Mutations in a minibinder against a Clostridioides difficile 3'-5' exonuclease

The target is a 3'-5' exonuclease from Clostridioides difficile.

Target sequence: MDNIISVLNDVVFLDIEVSGLDCLNSEILEVGAVKVKDWKIYTYESLIKNKFEVPVEVFSVCKNLDKNDLEIANEIELVEDRLVNFVEDSFIICHDLSLKKKFLEYHMPKLKNKFIDLIELAVILEPYYQDYSSEYLKITLTICNSKVENRAL

Starting minibinder sequence: MEKTPEELKREINEILGEQKQLIKAAQDQVKELKKRGLEGTEEYKRKRGDLFIMAIIWFIQKDKFMDAKPEELEKILAEVKFYKKVFEELLSQ

Every structure and effect described here is a computer prediction, with no laboratory measurement behind it.

1. Q27K is predicted to weaken binding relative to the starting design, which serves as the first parent. Gln27, in the binder's first helix, rests against target Leu125 and hydrogen-bonds to its backbone. With lysine there, the complex cannot be modelled reliably. A longer, charged side chain may be unable to reproduce the amide's hydrogen bond beside a nonpolar residue.

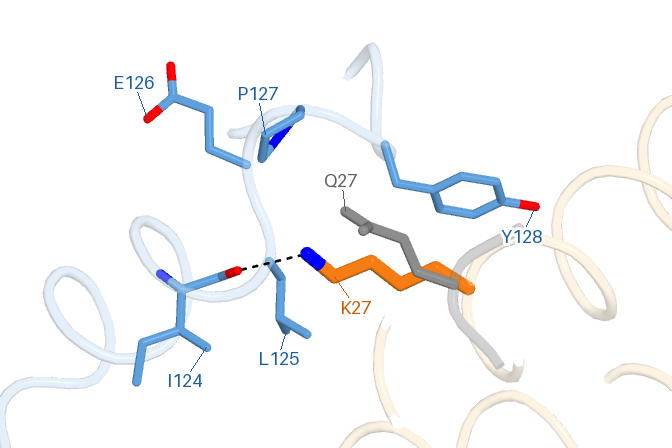
Q27K beside target Ile124, Leu125 and Glu126, with the old side chain in gray, the new one in orange and target residues in blue. Dashes in these pictures mark polar contacts in a single prediction; only those that persist from model to model count as bonds in the text.

2. F52K underperforms the parent in silico. Phe52, in the binder's second helix, lies against a hydrophobic patch formed by target Phe13, Leu118 and Ile143, and the lysine variant finds no well-defined placement. The likely cost is twofold: the ring's broad nonpolar surface is lost, and a charge is brought to residues that cannot compensate for it.

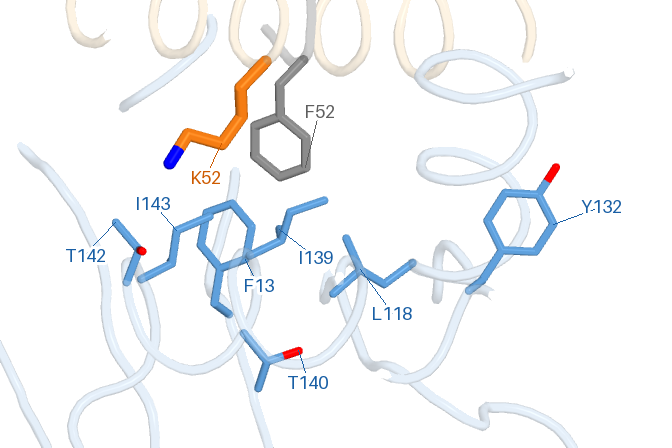
F52K with nearby target residues, including Phe13, Leu118 and Ile143.

3. K64Q leaves predicted affinity about the same, and the parent is kept. Neither lysine nor glutamine at this second-helix position makes a lasting contact with the target. Binder Gln27 and Ala55 both pick up contact with target Ile124, without evident benefit.

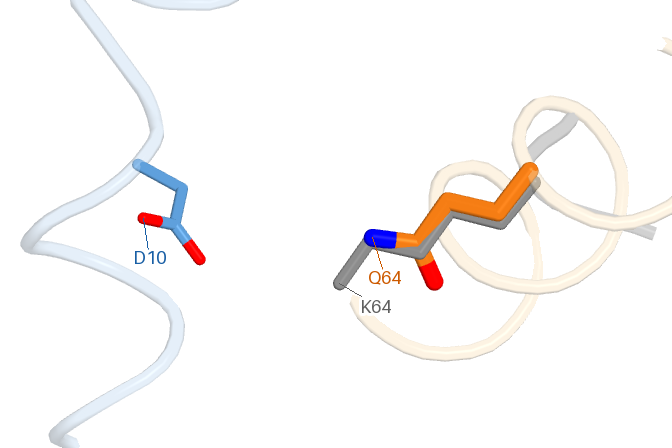
K64Q shown with target Asp10.

4. K64L, at the same position, is expected to reduce affinity. The variant has no dependable bound arrangement, yet binder Lys64 has no stable contact to lose, so the contacts do not explain the result. Since glutamine is tolerated, the position may need polarity more than charge.

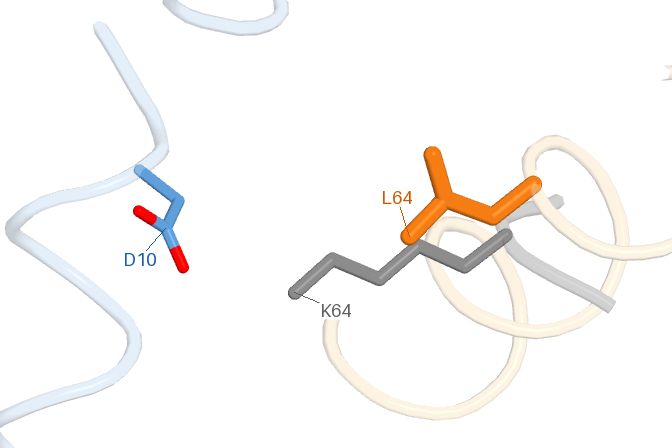
K64L shown with target Asp10.

5. With I53R, binding is predicted to weaken. Binder Ile53, on the second helix, meets Ile4 and Leu8 in a helix near the target's N terminus. The arginine variant cannot be placed with confidence, plausibly because a long, charged side chain is a poor partner for these aliphatic residues.

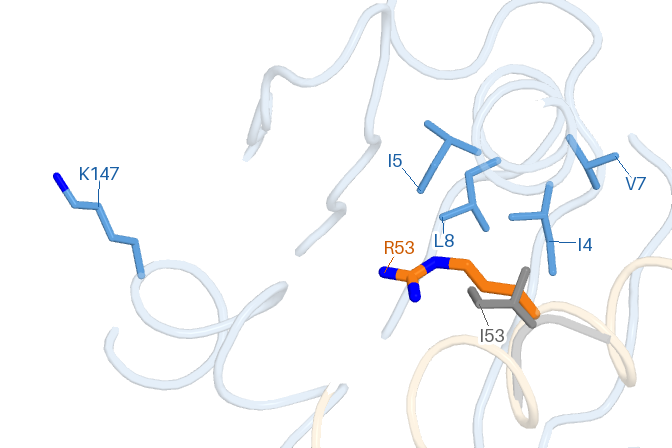
I53R near target Ile4, Val7, Leu8 and Lys147.

6. R46T+F59M performs on a par with the parent in silico and is not carried forward. Both mutations lie in the second helix. Binder Arg46 only grazes target Lys147, and threonine gives up that contact. Binder Met59 keeps the phenylalanine's contacts with target Ile116 and Leu121 and adds Leu118, which suggests that a flexible nonpolar chain can stand in for the ring.

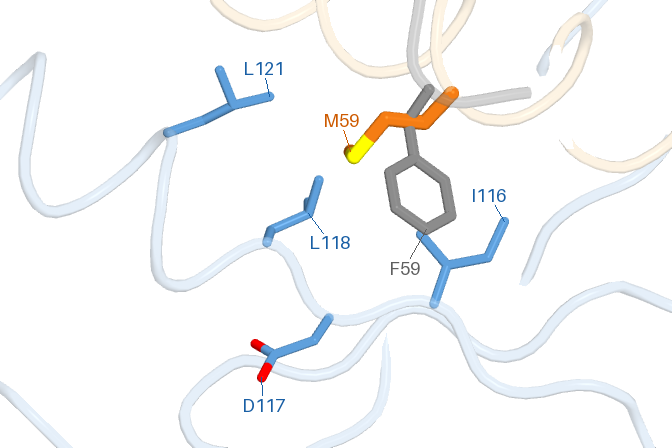
F59M beside target Ile116, Leu118 and Leu121.

7. The I53N variant underperforms in silico. Where binder Ile53 sits against target Ile4 and Leu8 in the parent, asparagine yields no trustworthy complex. A small neutral amide and a large charged arginine both do worse here, so the common cause is probably the loss of hydrophobic surface.

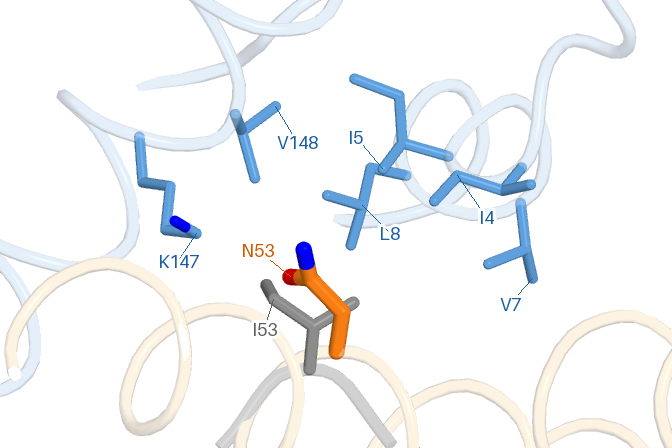
I53N with target residues including Ile4, Val7 and Leu8.

8. D50N is expected to reduce affinity. Asp50, in the binder's second helix, forms a salt bridge with target Lys147. Asparagine is nearly the same size and shape but uncharged, and with it the binder's position becomes uncertain. So conservative a change points to the negative charge as the useful feature.

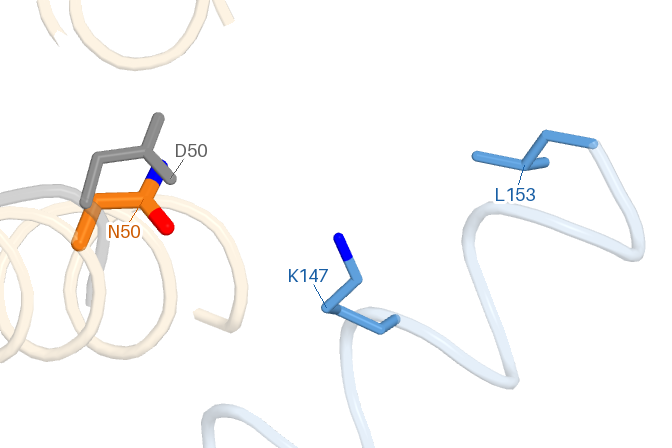
D50N near target Lys147 and Leu153.

9. D63N+F82W makes little difference to predicted binding, so the starting design remains the parent. On the second helix, binder Asn63 still touches target Phe91 but loses the aspartate's salt bridge with target Lys114. On the third, binder Phe82 contacts target Asp2, whereas tryptophan merely brushes target Met1. Unless the two mutations offset each other, this salt bridge matters less than the one made by binder Asp50.

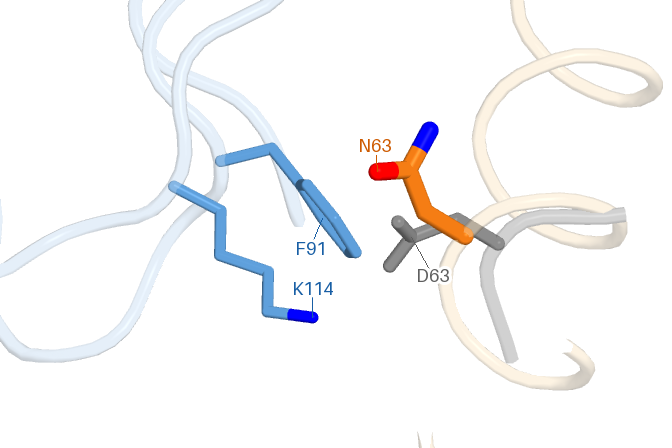
D63N beside target Phe91 and Lys114.

10. F59L+I60K is predicted to strengthen binding greatly, and this variant becomes the parent. In the second helix, binder Leu59 retains contact with target Ile116 and Leu121 and also reaches Glu120 and Ile124. Binder Ile60 touches only target Phe91, while the lysine replacing it lies along target Val11 and Phe91, hydrogen-bonds to the backbone of Val7 and forms a salt bridge with Asp10. Lysine seems suited to this site because its hydrocarbon stem can cover nonpolar residues while its charged tip finds polar partners.

The binder also shifts on the target. Its Arg48 gains a hydrogen bond to the backbone of target Leu125, and its Phe52 gains target Leu8 and Leu121. Binder Ile56 leaves target Phe13 and Ile93, and binder Ile57 leaves target Ile4. Because the mutations arrive together, neither can be credited alone.

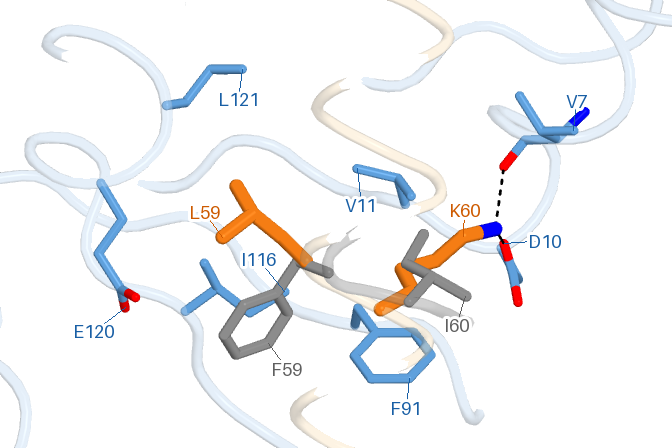
F59L+I60K among target Val7, Asp10, Val11, Phe91, Ile116, Glu120 and Leu121.

11. K81E matches the new parent in silico and is not retained. This third-helix position has no persistent target contact with either side chain, which is probably why even a charge reversal is tolerated.

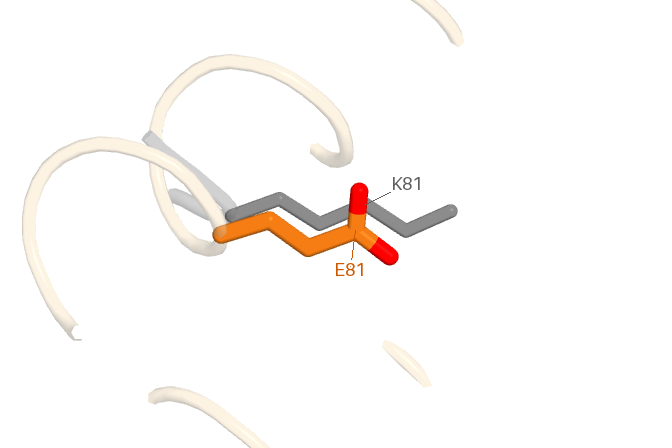
K81E, with no target residue close enough to be drawn.

12. For G49A+F52R, affinity is expected to fall sharply. In the parent, binder Gly49 on the second helix has no regular partner, while binder Phe52 is surrounded by target Leu8, Phe13, Leu121 and Leu125. No credible complex emerges for the variant. A charge in this hydrophobic pocket is the likelier cause, in line with F52K, though the alanine may contribute.

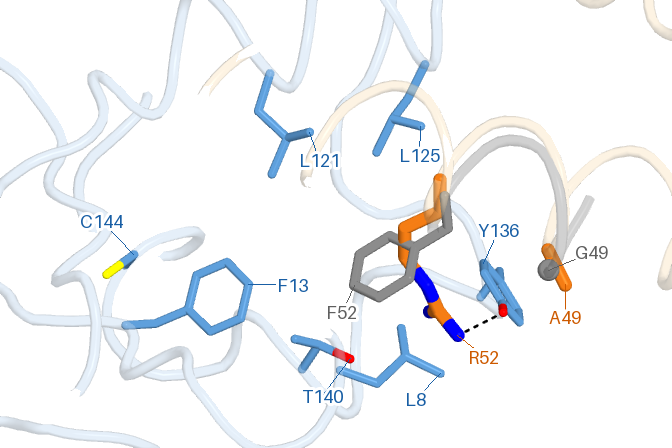
G49A+F52R with target residues including Leu8, Phe13, Leu121 and Leu125.

13. Q19R outperforms the parent in silico and is carried forward alongside F59L+I60K. Neither glutamine nor arginine at this first-helix position holds a contact with the target, and the differences appear elsewhere. Binder Lys62 gains a salt bridge with target Glu120, binder Phe52 reaches target Thr140, and binder Arg48 trades its hydrogen bond to target Leu125 for contact with Ile143. Binder Ile53 and Trp58 draw back from target Leu8 and Ile124, respectively. The benefit appears indirect, and the contacts do not show how the arginine produces it.

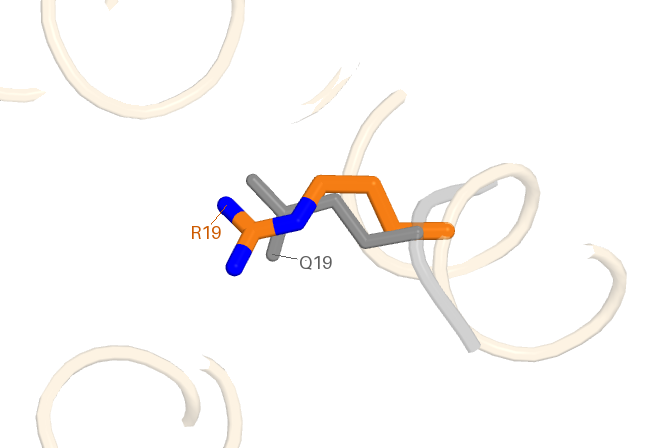
Q19R, with no target residue near enough to appear.

14. W58Y+L90M is predicted to weaken binding. At binder position 58, in the second helix, tryptophan and tyrosine both just skim target Ile124. In the third helix, binder Met90 meets target Met1 more fully than leucine does. Binder Ile53 moves from target Ile4 to Leu8, and binder Asp63 gains contact with target Phe91 and a salt bridge with Lys114. These changes do not clearly explain the decline or tie it to either mutation, and they show that added contacts need not improve a design.

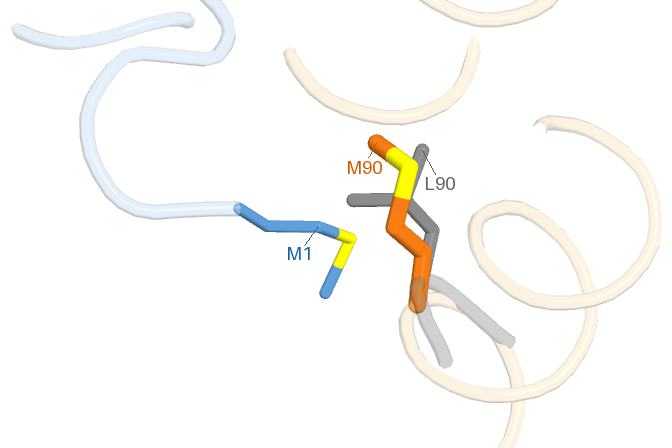
L90M beside target Met1.

15. E42D+K60L underperforms the parent by a wide margin in silico. Binder Glu42 has only a glancing contact with target Asn150, which aspartate loses. Binder Leu60 lies against target Phe91, Lys114 and Ile116 but cannot make the lysine's hydrogen bond to target Val7 or its salt bridge with Asp10. The binder moves, breaking the bridge from its Asp50 to target Lys147 and separating its Phe52 from target Phe13. Loss of the lysine's polar anchoring is the more plausible cause, although K60L is not tested alone.

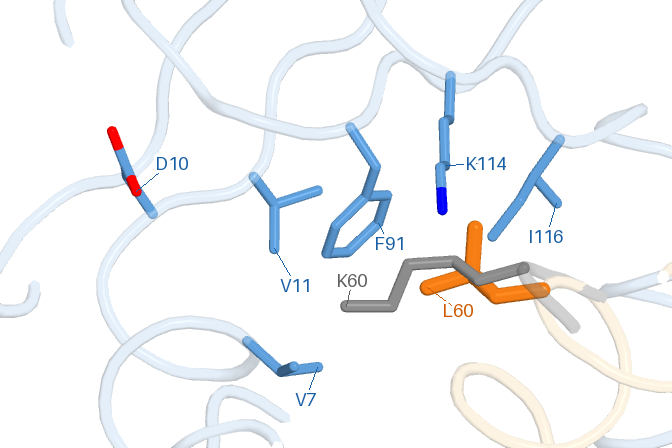
K60L among target Val7, Asp10, Val11, Phe91, Lys114 and Ile116.

16. L51V+F52L is expected to reduce affinity substantially. In the parent's second helix, Leu51 touches target Leu125, and binder Phe52 fills a pocket lined by target Leu8, Phe13, Leu121, Leu125, Thr140, Ile143 and Cys144. Both replacements are nonpolar but smaller, and the variant settles into no clear binding mode. Hydrophobicity alone therefore seems insufficient across this pair. Leucine may underfill the pocket, while valine has a shorter reach and is less favorable in a helix.

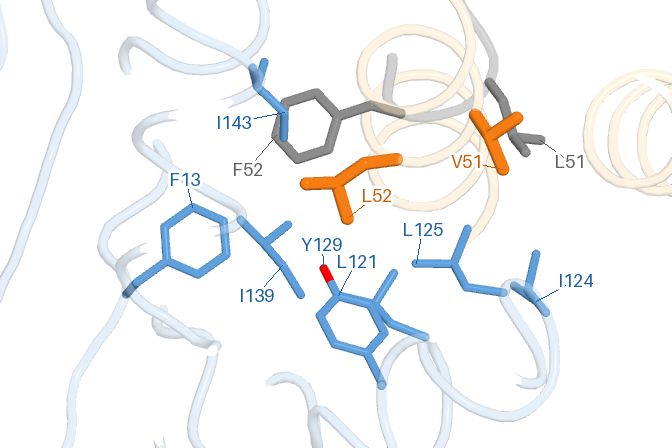
L51V+F52L with target residues including Phe13, Leu121, Leu125 and Ile143.

17. With I56R+W58F, predicted binding is much weaker. On the second helix, binder Ile56 nestles against target Leu8 and Leu121, whereas binder Trp58 hardly reaches target Ile124. The variant's bound geometry is unresolved. Placing arginine against two leucines is the more obvious liability, but the smaller ring at position 58 cannot be excluded as a cause.

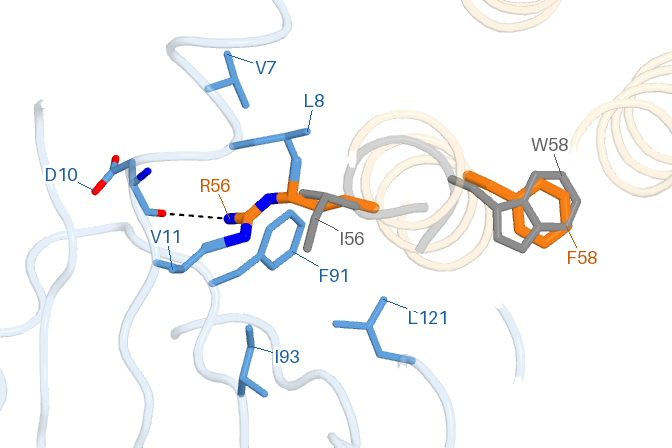
I56R+W58F near target residues including Val7, Leu8, Val11 and Leu121.

18. K62R underperforms in silico, and the parent is kept. Arginine at this second-helix position preserves the lysine's salt bridge with target Glu120. Binder Arg48 also regains its hydrogen bond to the backbone of target Leu125, and binder Asp67 pairs with target Lys114. The contacts offer no explanation for the loss, although the bulkier guanidinium group may fit the site less well.

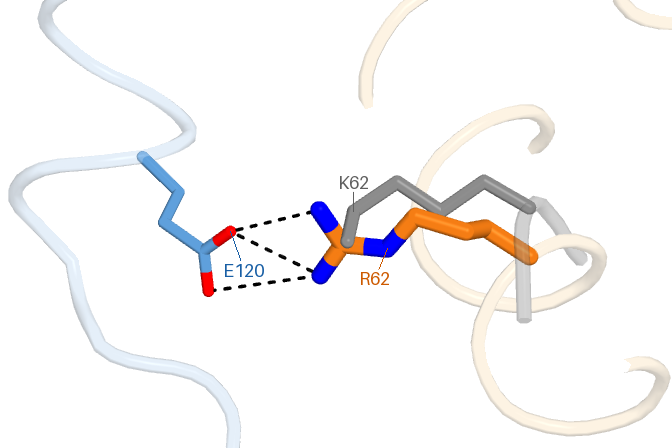
K62R beside target Glu120.

The best design overall is variant 13, which carries Q19R+F59L+I60K. Its interface is modelled with confidence, and it is predicted to bind far more strongly than the starting design.

Final sequence: MEKTPEELKREINEILGERKQLIKAAQDQVKELKKRGLEGTEEYKRKRGDLFIMAIIWLKQKDKFMDAKPEELEKILAEVKFYKKVFEELLSQ

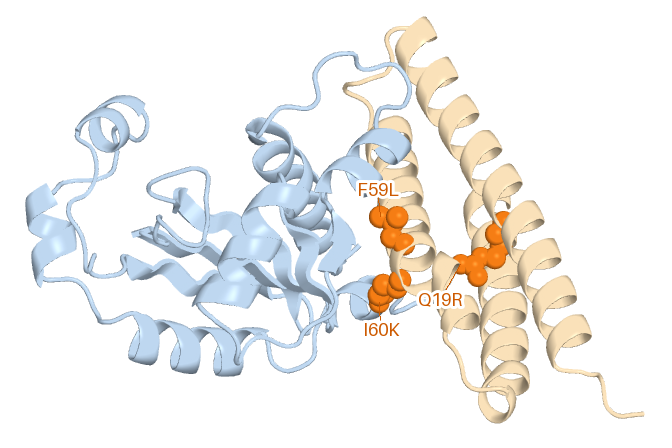
The whole final complex, with the target in pale blue, the binder in pale orange and the side chains of Q19R+F59L+I60K as orange spheres.

For this target, the predictions favor a binder whose second helix presents a nonpolar face with charged residues along its edges. At the center, binder position 52 is best served by a large aromatic side chain, with phenylalanine occupying the pocket around target Phe13, Leu121 and Ile143. Binder Ile53, Ile56 and Ile57 cover target Ile4, Val7 and Leu8, while binder Leu51, Ala55 and Leu59 cover target Ile116, Leu121, Ile124 and Leu125. Position 59 appears not to need a ring.

Around this core, the predictions favor specific polar pairings: binder Asp50 with target Lys147, binder Lys60 with target Asp10 and the Val7 backbone, and binder Lys62 with target Glu120. On the first helix, glutamine is preferred to lysine at position 27, where it hydrogen-bonds to the backbone of target Ile124 in the final design. Arginine is preferred to glutamine at position 19, for reasons the contacts leave open.

The changes to avoid, according to the predictions, are charged or polar side chains at binder positions 52 and 53, and probably 56, along with shrinking positions 51 and 52 together. Neutralizing position 50, placing arginine at 62 or leucine at 64, and probably making position 60 purely nonpolar are also disfavored. Glutamine at binder position 64 and a charge reversal at 81 are tolerated but bring no predicted gain.